# Editing a nanobody against a Bacteroidota DUF4138 protein

The target is a DUF4138 domain-containing protein from Bacteroidota, and the sequence used may cover just one domain of it.

Target sequence: MKNLLLVLCLGIAWSGFTTSQAVSFTLRNESLVAIPLEIPGVMKPNLSPMSNSGVSLEVGQKIFFRHQSKKYLLLEVSKNLEGEKILVNQLIKARKKELGL

The site combines helical and strand surfaces, with the hydrophobic L81, I86, L91 and A94 lying among the polar N80, E84, Q90, R95 and E98. The binder is a 124-residue nanobody, numbered sequentially along its chain rather than by an antibody scheme.

Starting nanobody: QVQLQESGGGLVQAGGSLRLSCTVSGRTGAIAVLGWFRQAAGKGREFVAAMLLLLGITYHTDSVKGRFTISKDSAKNTMYLQMNSLKPEDTAVYYCAHRRRITGVRRPSGYTNWGQGTQVTVSS

In silico complex, binder last:
């Protein structure tokens, strides 16, 4: 009974590629300090001050930031990000406040 | 174009509870805030609560903290305001509203789309 639901994904949907949902959007740093980020399995960008950085990531991919050497989840990529400009410094501030950092 | 429709208002005795709903249609955008404001007779619109949709982070004005809870059901495109321990001073028309910027969530002037409002009346 274990794992039967996971094994049956082999069917006709396998006709050439995975159903990855690539999402293209912009990471913007509107602060005067560089912002290091980590995107596991992809890259560790260091967003320059006052910069825009275009990315193309898959739905479900996670973006992390660091605070005092620890990694924290910033956001998970979703279809709603397509074509958006994400103000990373503002989102980090909002996430820190939520987490009590 | 984002359209918003409130429901769930009514008459309730002090100490009672109501749950307001805000049904959202159209594209809100990934960087969006849904907020609740209220307007008592003869007063301006005042901030009640808001949610930053991308991160699920919530905000409340001090006078409702611990009594009101904002939440959402993404499958139904609906935001809720659960109002407990209601007081007569909570009597107002309640509006849900939408904005695309995450700064200044407490200010009504930054919200570009508004519902028609739902009346909440709390009797003593």
């Amino acid at each position: 009974m274990k794992n039967l639901l996971l094994v049956l994904c082999l069917g006709i949907a396998w006709s050439g590629f995975t159903t990855s949902q690539a999402v293209s959007f912009t990471l913007r740093n509107e602060s005067l300090v560089a912002i290091p980020l980590e995107i596991p399995g992809v890259m560790k960008p260091n967003l320059s001050p006052m910069s825009n950085s275009g990315v193309s990531l898959e739905v479900g991919q996670k973006i992390f930031f660091r605070h005092q050497s620890k990694k924290y989840l910033l956001l998970e990529v979703s279809k709603n990000l397509e074509g958006e400009k994400i103000l990373v410094n503002q989102l980090i501030k909002a996430r820190k406040k939520e987490l009590g950092l | 174009q984002v359209q918003l429709q409130e429901s769930g208002g009514g008459l309730v005795q002090a100490g009672g509870s109501l749950r307001l709903s805000c049904t959202v249609s159209g594209r809100t955008g990934a960087i969006a805030v849904l907020g609740w404001f209220r307007q008592a007779a003869g007063k301006g619109r005042e901030f009640v609560a808001a949610m930053l949709l991308l991160l699920g982070i919530t905000y409340h004005t001090d006078s409702v903290k611990g009594r009101f809870t904002i939440s959402k059901d993404s499958a139904k495109n609906t935001m809720y305001l659960q109002m407990n321990s209601l007081k007569p001073e909570d009597t107002a028309v309640y509006y849900c509203a939408h904005r695309r910027r995450i700064t200044g969530v407490r200010r009504p002037s930054g919200y570009t789309n508004w519902g028609q409002g739902t009346q909440v009346t709390v009797s003593s």

At the outset, the binder's CDR1 rests A30 against target N80, L81 and E84, and I31 against I86 and L91. In CDR2, L54, L55 and I57 cover a surface running from target L81 to E98. In CDR3, R100 forms a salt bridge with target E84, while I102 and T103 meet Q90.

Nothing here is measured: all structures and binding effects are computational predictions. Each mutant is built on the best design so far, the incumbent, and compared with it.

## I31Q/I102L

What I31Q/I102L does is boost predicted binding by a large margin. In CDR1, the binder's I31 offers only hydrophobic contact with target I86 and L91. Q31 keeps that, adds L87, and hydrogen-bonds to Q90 and the L87 backbone. In CDR3, L102 lies against target Q90 and L91 as isoleucine does, but adds a backbone hydrogen bond to Q90.

Gaining polar bonds without giving up packing plausibly explains the result, though the credit cannot be divided between the edits. Both are carried forward in the new incumbent.

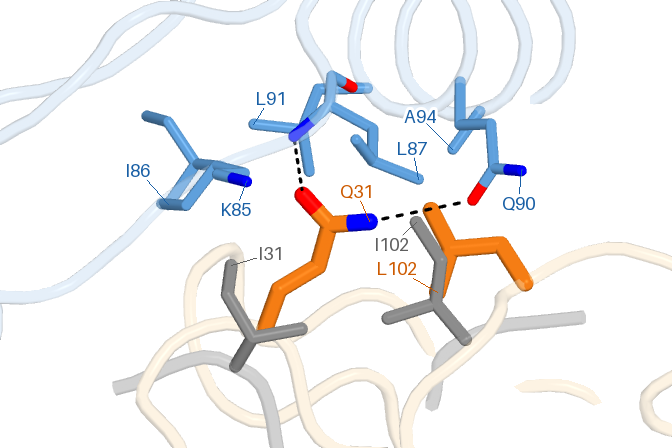
I31Q/I102L near target I86, L87, Q90 and L91, with old side chains gray, new ones orange and target residues blue. Dashes in these pictures mark polar contacts in a single prediction; only those that persist from model to model count as bonds in the text.

## A32N

A32N renders the binder less sticky toward the target in the prediction. Neither residue at this CDR1 position holds a steady contact. Elsewhere, binder L54 gains target I86 and binder Y59 gains target K97, so the contacts do not explain the decline. The edit is dropped.

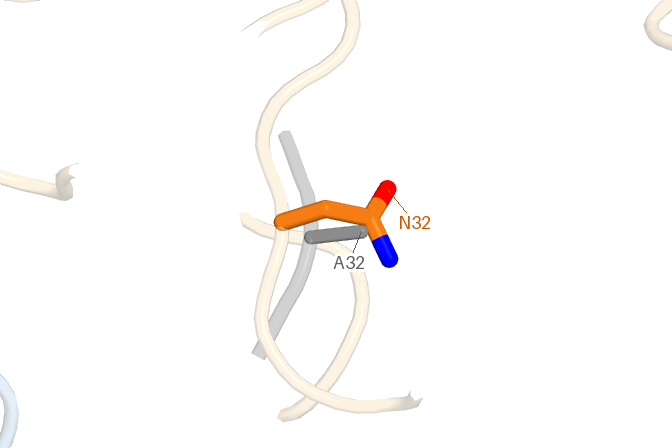
A32N, with no target residue close enough to be drawn.

## A30K

A30K in CDR1 sharply weakens modelled binding. The binder's A30 now sits against target L81 and E84, with a backbone hydrogen bond to E84. Lysine makes a salt bridge to E84 but gives up that backbone bond and L81.

Binder Q31 loses its packing against target L87 and L91, gaining hydrogen bonds to E84 and the K85 backbone, and binder L54 also loses L91. The long side chain seems to displace the loop, at a cost the charge pair cannot repay. Alanine stays.

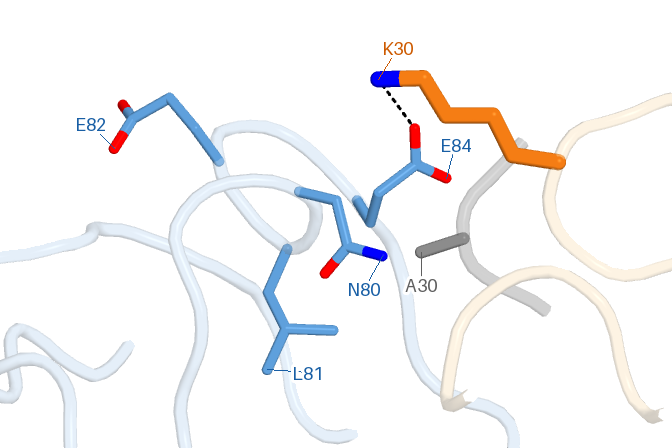
A30K beside target N80, L81, E82 and E84.

## G56D/R99K

For the binder carrying G56D/R99K, predicted association is on par with the incumbent. Neither position, in CDR2 and CDR3 respectively, steadily touches the target before or after. The backbone hydrogen bonds of binder A30 and L102 disappear, as does L102's contact with target L91, yet these losses do not register in the outcome. Neither edit is kept.

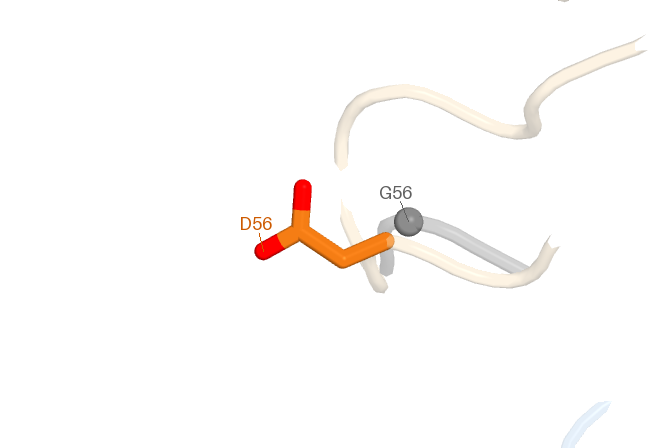
G56D, with no target residue near enough to appear.

## I57L

What happens to computed binding with I57L is that it goes down. The binder's I57, in CDR2, lies against the target helix at A94, R95 and E98. Leucine keeps A94 and E98 but loses R95, while binder L54 picks up target I86. The two side chains have the same volume, so isoleucine's branch near the backbone probably fits this helix better. I57 remains.

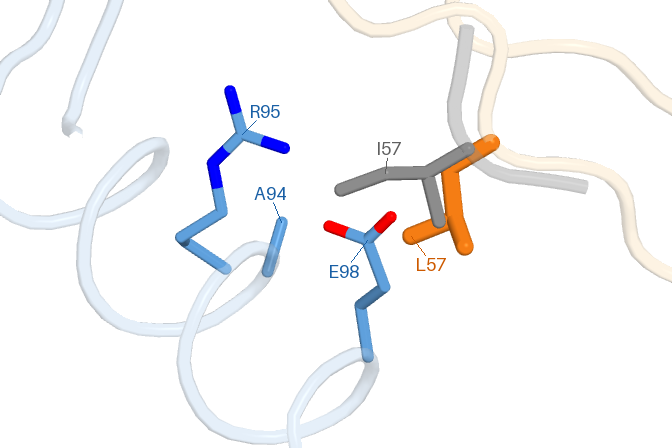
I57L beside target A94, R95 and E98.

## A30N

What A30N does is greatly reduce predicted binding. Where the binder's alanine fits against target L81 and bonds to E84 through its backbone, the asparagine mutant has no reliable placement, so its contacts cannot be read. Together with lysine, this suggests little room for a larger polar group. The incumbent stands.

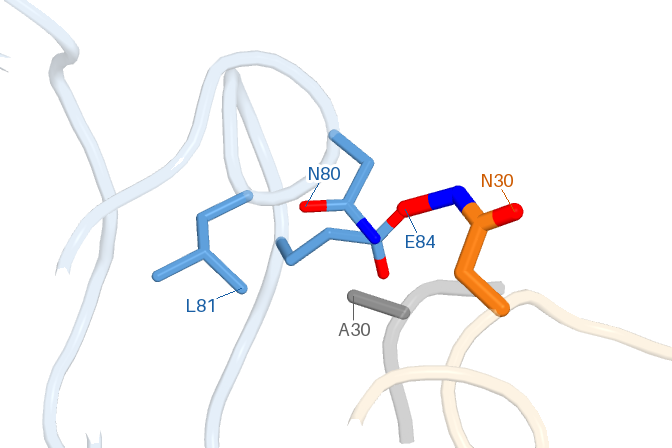
A30N near target N80, L81 and E84.

## R27F/L52F

R27F/L52F makes the binder less sticky in the model. In CDR1, binder R27 trades a salt bridge with target E84 for a glancing phenylalanine contact. In CDR2, L52 only grazes target L91 and A94, whereas F52 settles against L91.

That added packing comes with disruption: binder A30 loses its bond to E84, and Q31 loses packing with L87 and L91 while gaining a bond to the K85 backbone. Either edit could be responsible, and both are discarded.

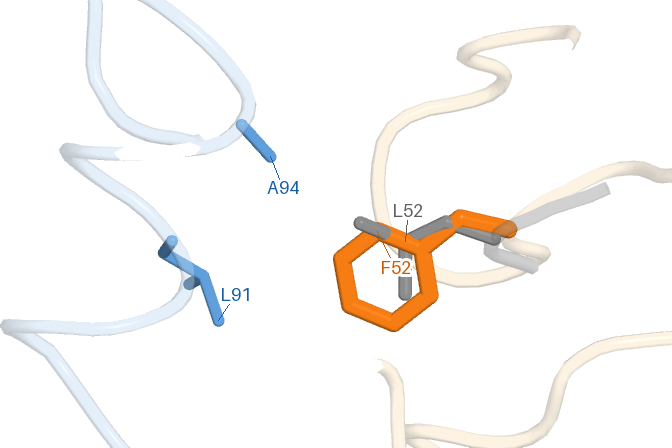
L52F beside target L91 and A94.

## A30P/Q31I

A30P/Q31I strongly weakens predicted binding. The model cannot place this mutant with confidence, so only general chemistry is available. Proline lacks the backbone NH that binder A30 can offer target E84, and isoleucine cannot make Q31's side-chain hydrogen bonds to Q90 and the L87 backbone. Either loss may matter, and neither edit is retained.

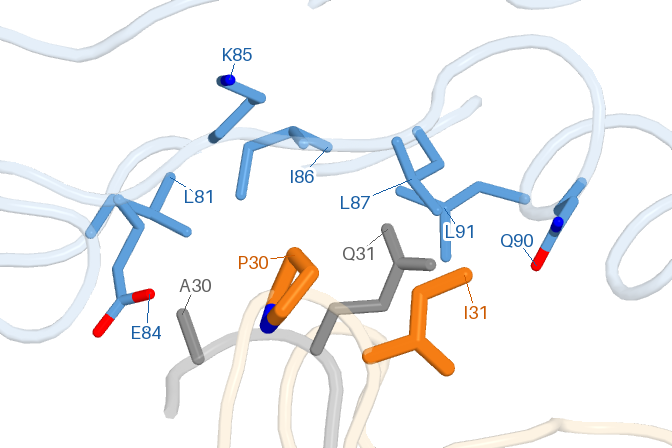
A30P/Q31I near target L81, E84, I86, L87, Q90 and L91.

## L53P/R106D

For the binder carrying L53P/R106D, modelled association is favored over the incumbent. Neither position has a steady target contact before or after, but binder L55 gains a backbone hydrogen bond to target R95.

Proline may hold CDR2 in a shape that suits this bond, and the charge reversal in CDR3 may act at longer range. Their contributions are not separated. Both pass into the new incumbent.

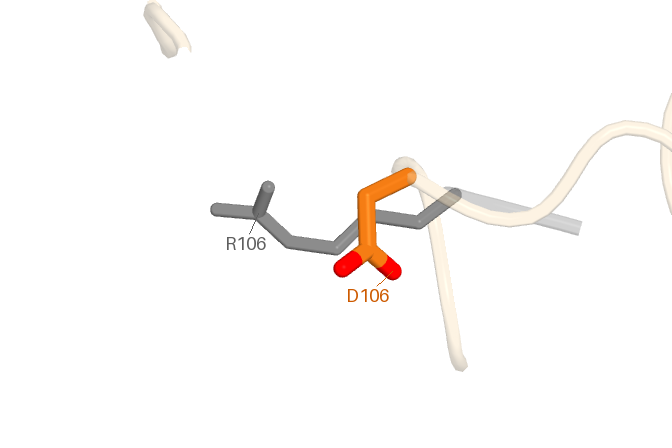
R106D, with no target residue within drawing distance.

## A30M/L55N

With A30M/L55N, predicted binding falls steeply. No dependable pose emerges for the mutant. Methionine adds bulk where binder A30 meets target L81 and E84. Asparagine puts a polar amide where binder L55 covers target L75, L91 and R95. Both are plausible liabilities, and both are dropped.

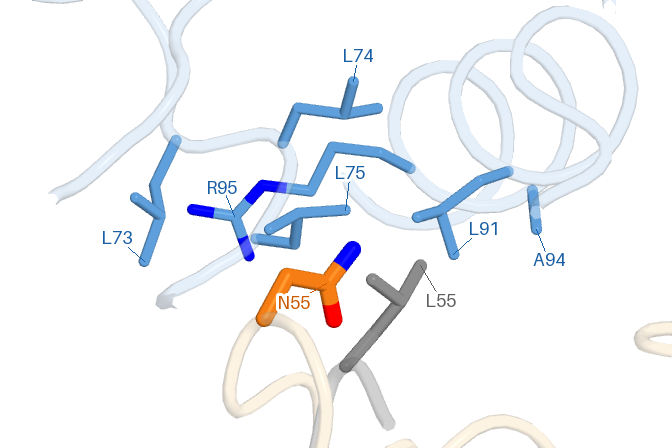
L55N near target L74, L75, L91, A94 and R95.

## T103D

What T103D does is raise computed binding. The binder's T103, in CDR3, has no steady contact in the incumbent, and aspartate only brushes target Q90. So light a touch hardly explains the gain. Attraction to the nearby target K93 is possible, although no salt bridge is seen. D103 is carried forward in the new incumbent.

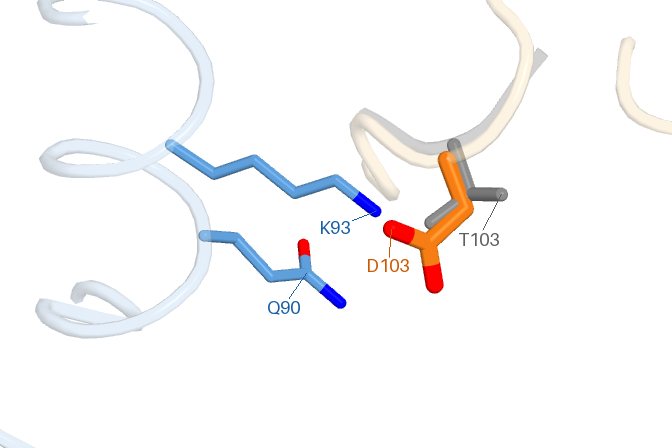
T103D near target Q90 and K93.

## L52F/L102V

L52F/L102V leaves the binder less sticky, by prediction. Binder F52 again turns a faint contact into packing against target L91. The shorter V102 still touches target Q90, but loses L91 and the backbone hydrogen bond to Q90. Binder L55 also loses packing with target R95, while Q31 gains I86.

Valine may be too short and phenylalanine too bulky, but the pair does not show which matters. Both leucines stay.

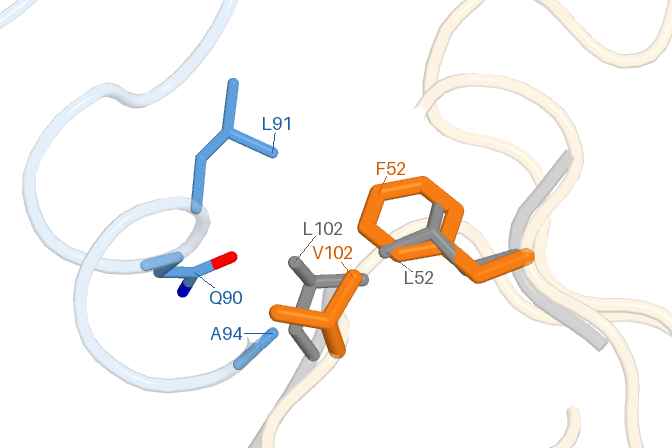
L52F/L102V beside target Q90, L91 and A94.

## L55I

L55I in CDR2 weakens expected binding. Like leucine, isoleucine contacts target L75, L91 and R95 and keeps the backbone hydrogen bond to R95. Binder L54 even gains target I86. The contacts therefore do not account for the loss, which may reflect a poorer fit of the β-branched side chain. L55 is kept.

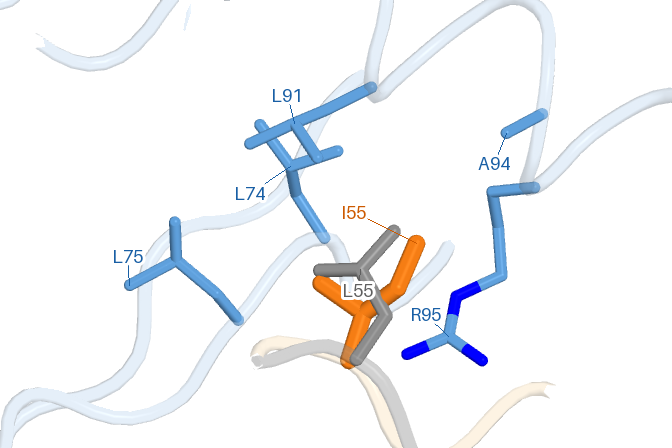
L55I among target L74, L75, L91, A94 and R95.

## R27N

For the binder carrying R27N, predicted association is about level with the incumbent. Binder R27 no longer holds a steady contact in this background, and asparagine just skims target E84. With no salt bridge left to lose, the arginine appears dispensable, but the edit offers no clear gain and is not adopted.

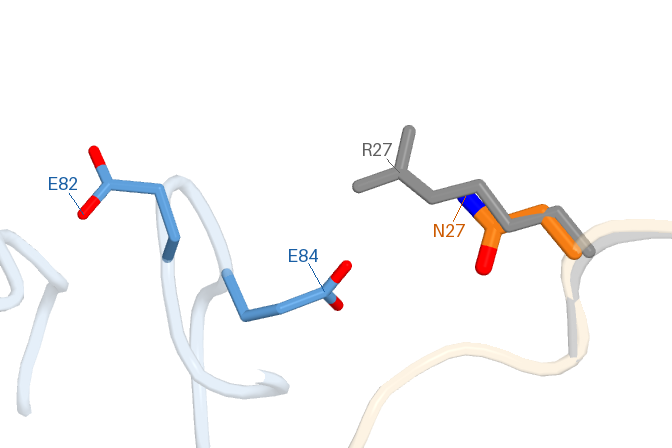
R27N near target E82 and E84.

## A30S

What happens to modelled binding with A30S is that it drops. Binder S30 preserves the contact and backbone hydrogen bond with target E84, but loses L81. Even an added hydroxyl seems to suit this spot less well than a plain methyl group, consistent with the heavier penalties for lysine and asparagine. Alanine is retained.

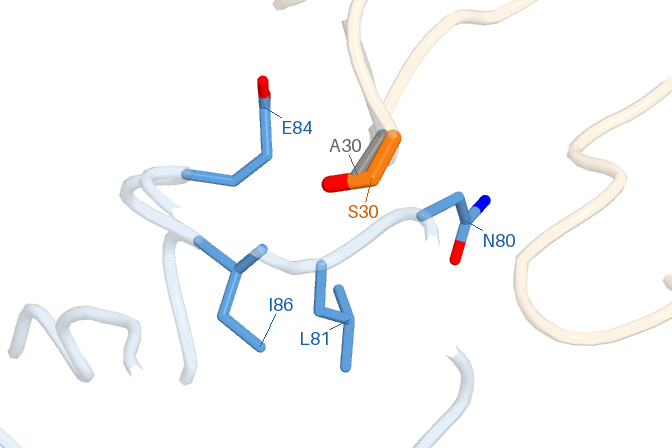
A30S beside target N80, L81, E84 and I86.

## L54I/I57M

What L54I/I57M does is cut predicted binding substantially. Both CDR2 positions keep their target partners: L81 and L91 for position 54, A94 and E98 for position 57. Between them, however, binder L55 loses target L75.

Altered side-chain shapes may shift the loop, though this lost contact is a thin explanation for so large a decline. Neither edit can be singled out, and neither is kept.

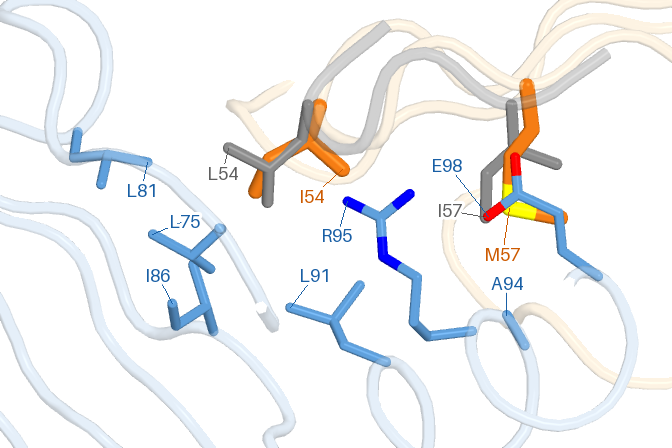
L54I/I57M against target L75, L81, I86, L91, A94, R95 and E98.

## L52Y

L52Y renders the binder far less sticky in the prediction. Binder L52 lightly touches target L91 and A94, while tyrosine presses against A94. Binder I57 gains target R95, and binder Y59 gains K97 and a hydrogen bond to the A94 backbone, but L55 loses target L75.

The ring may pry CDR2 away from its hydrophobic seat, which would also fit the declines in both L52F mutants. The incumbent is unchanged.

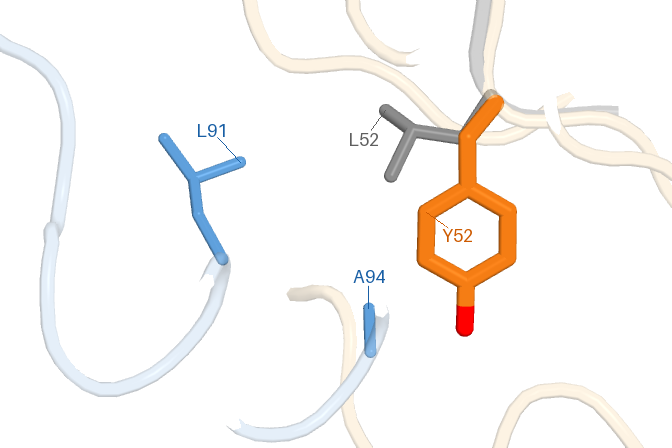
L52Y beside target L91 and A94.

## L55I/L102Y

L55I/L102Y weakens computed binding. Binder I55 keeps target L91 and R95 but loses L75. Binder Y102 preserves leucine's contacts and extends to target A94, while its neighbors R101 and D103 gain packing and a hydrogen bond, respectively, with target Q90.

L55I is already unfavorable alone, so tyrosine cannot be blamed, but its extra contacts do not rescue the pair. Both edits are dropped.

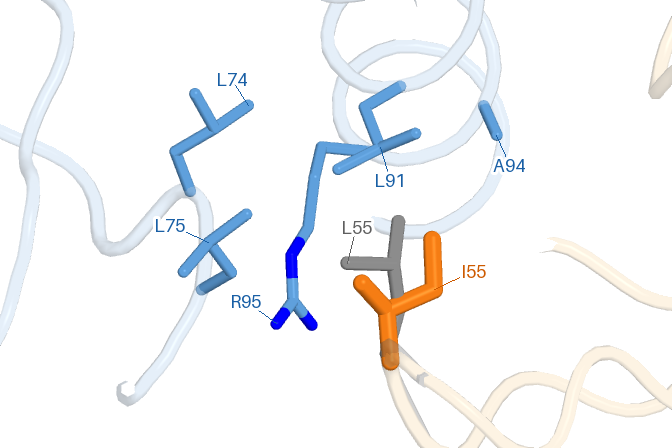
L55I near target L74, L75, L91, A94 and R95.

## What this target wants from a binder

The best design carries I31Q, L53P, I102L, T103D and R106D. It is predicted to bind far better than the start, with a confidently modelled interface.

Final nanobody: QVQLQESGGGLVQAGGSLRLSCTVSGRTGAQAVLGWFRQAAGKGREFVAAMLPLLGITYHTDSVKGRFTISKDSAKNTMYLQMNSLKPEDTAVYYCAHRRRLDGVDRPSGYTNWGQGTQVTVSS

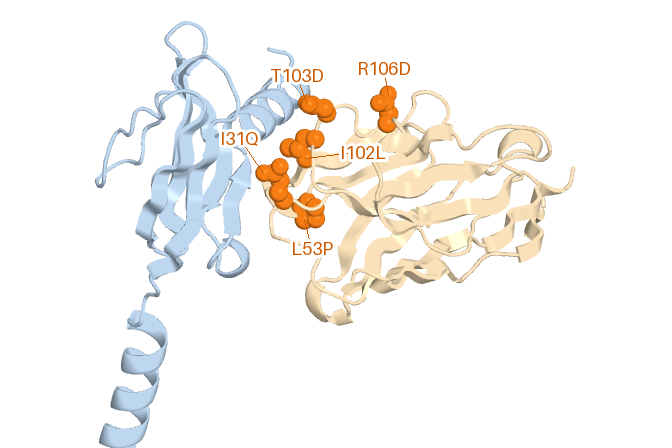
The final complex, with the target pale blue, the binder pale orange and the side chains that differ from the start as orange spheres.

The predictions favor hydrophobic cover around target L91, shared by binder Q31, L54, L55 and L102, with hydrogen bonds around its rim. In CDR1, they favor alanine at 30, small enough to touch target L81 while its backbone bonds to E84. Glutamine at 31 supplies both packing and a bond to the target's L87 backbone.

In CDR2, aliphatic shape appears to matter: L54 meets target L81, L55 reaches L75 and R95, and I57 lies on A94 and E98. In CDR3, L102 packs and bonds at target Q90, and R101, never edited, forms a salt bridge with target E30. Away from the core, the predictions favor D103 and the pair P53 and D106, for reasons that remain uncertain.

They disfavor larger or polar residues at binder position 30, asparagine at 32, aromatic rings at 52, and swaps between leucine and isoleucine at 55 and 57. A new salt bridge or extra contacts are not enough in these models when the existing hydrophobic fit is disturbed.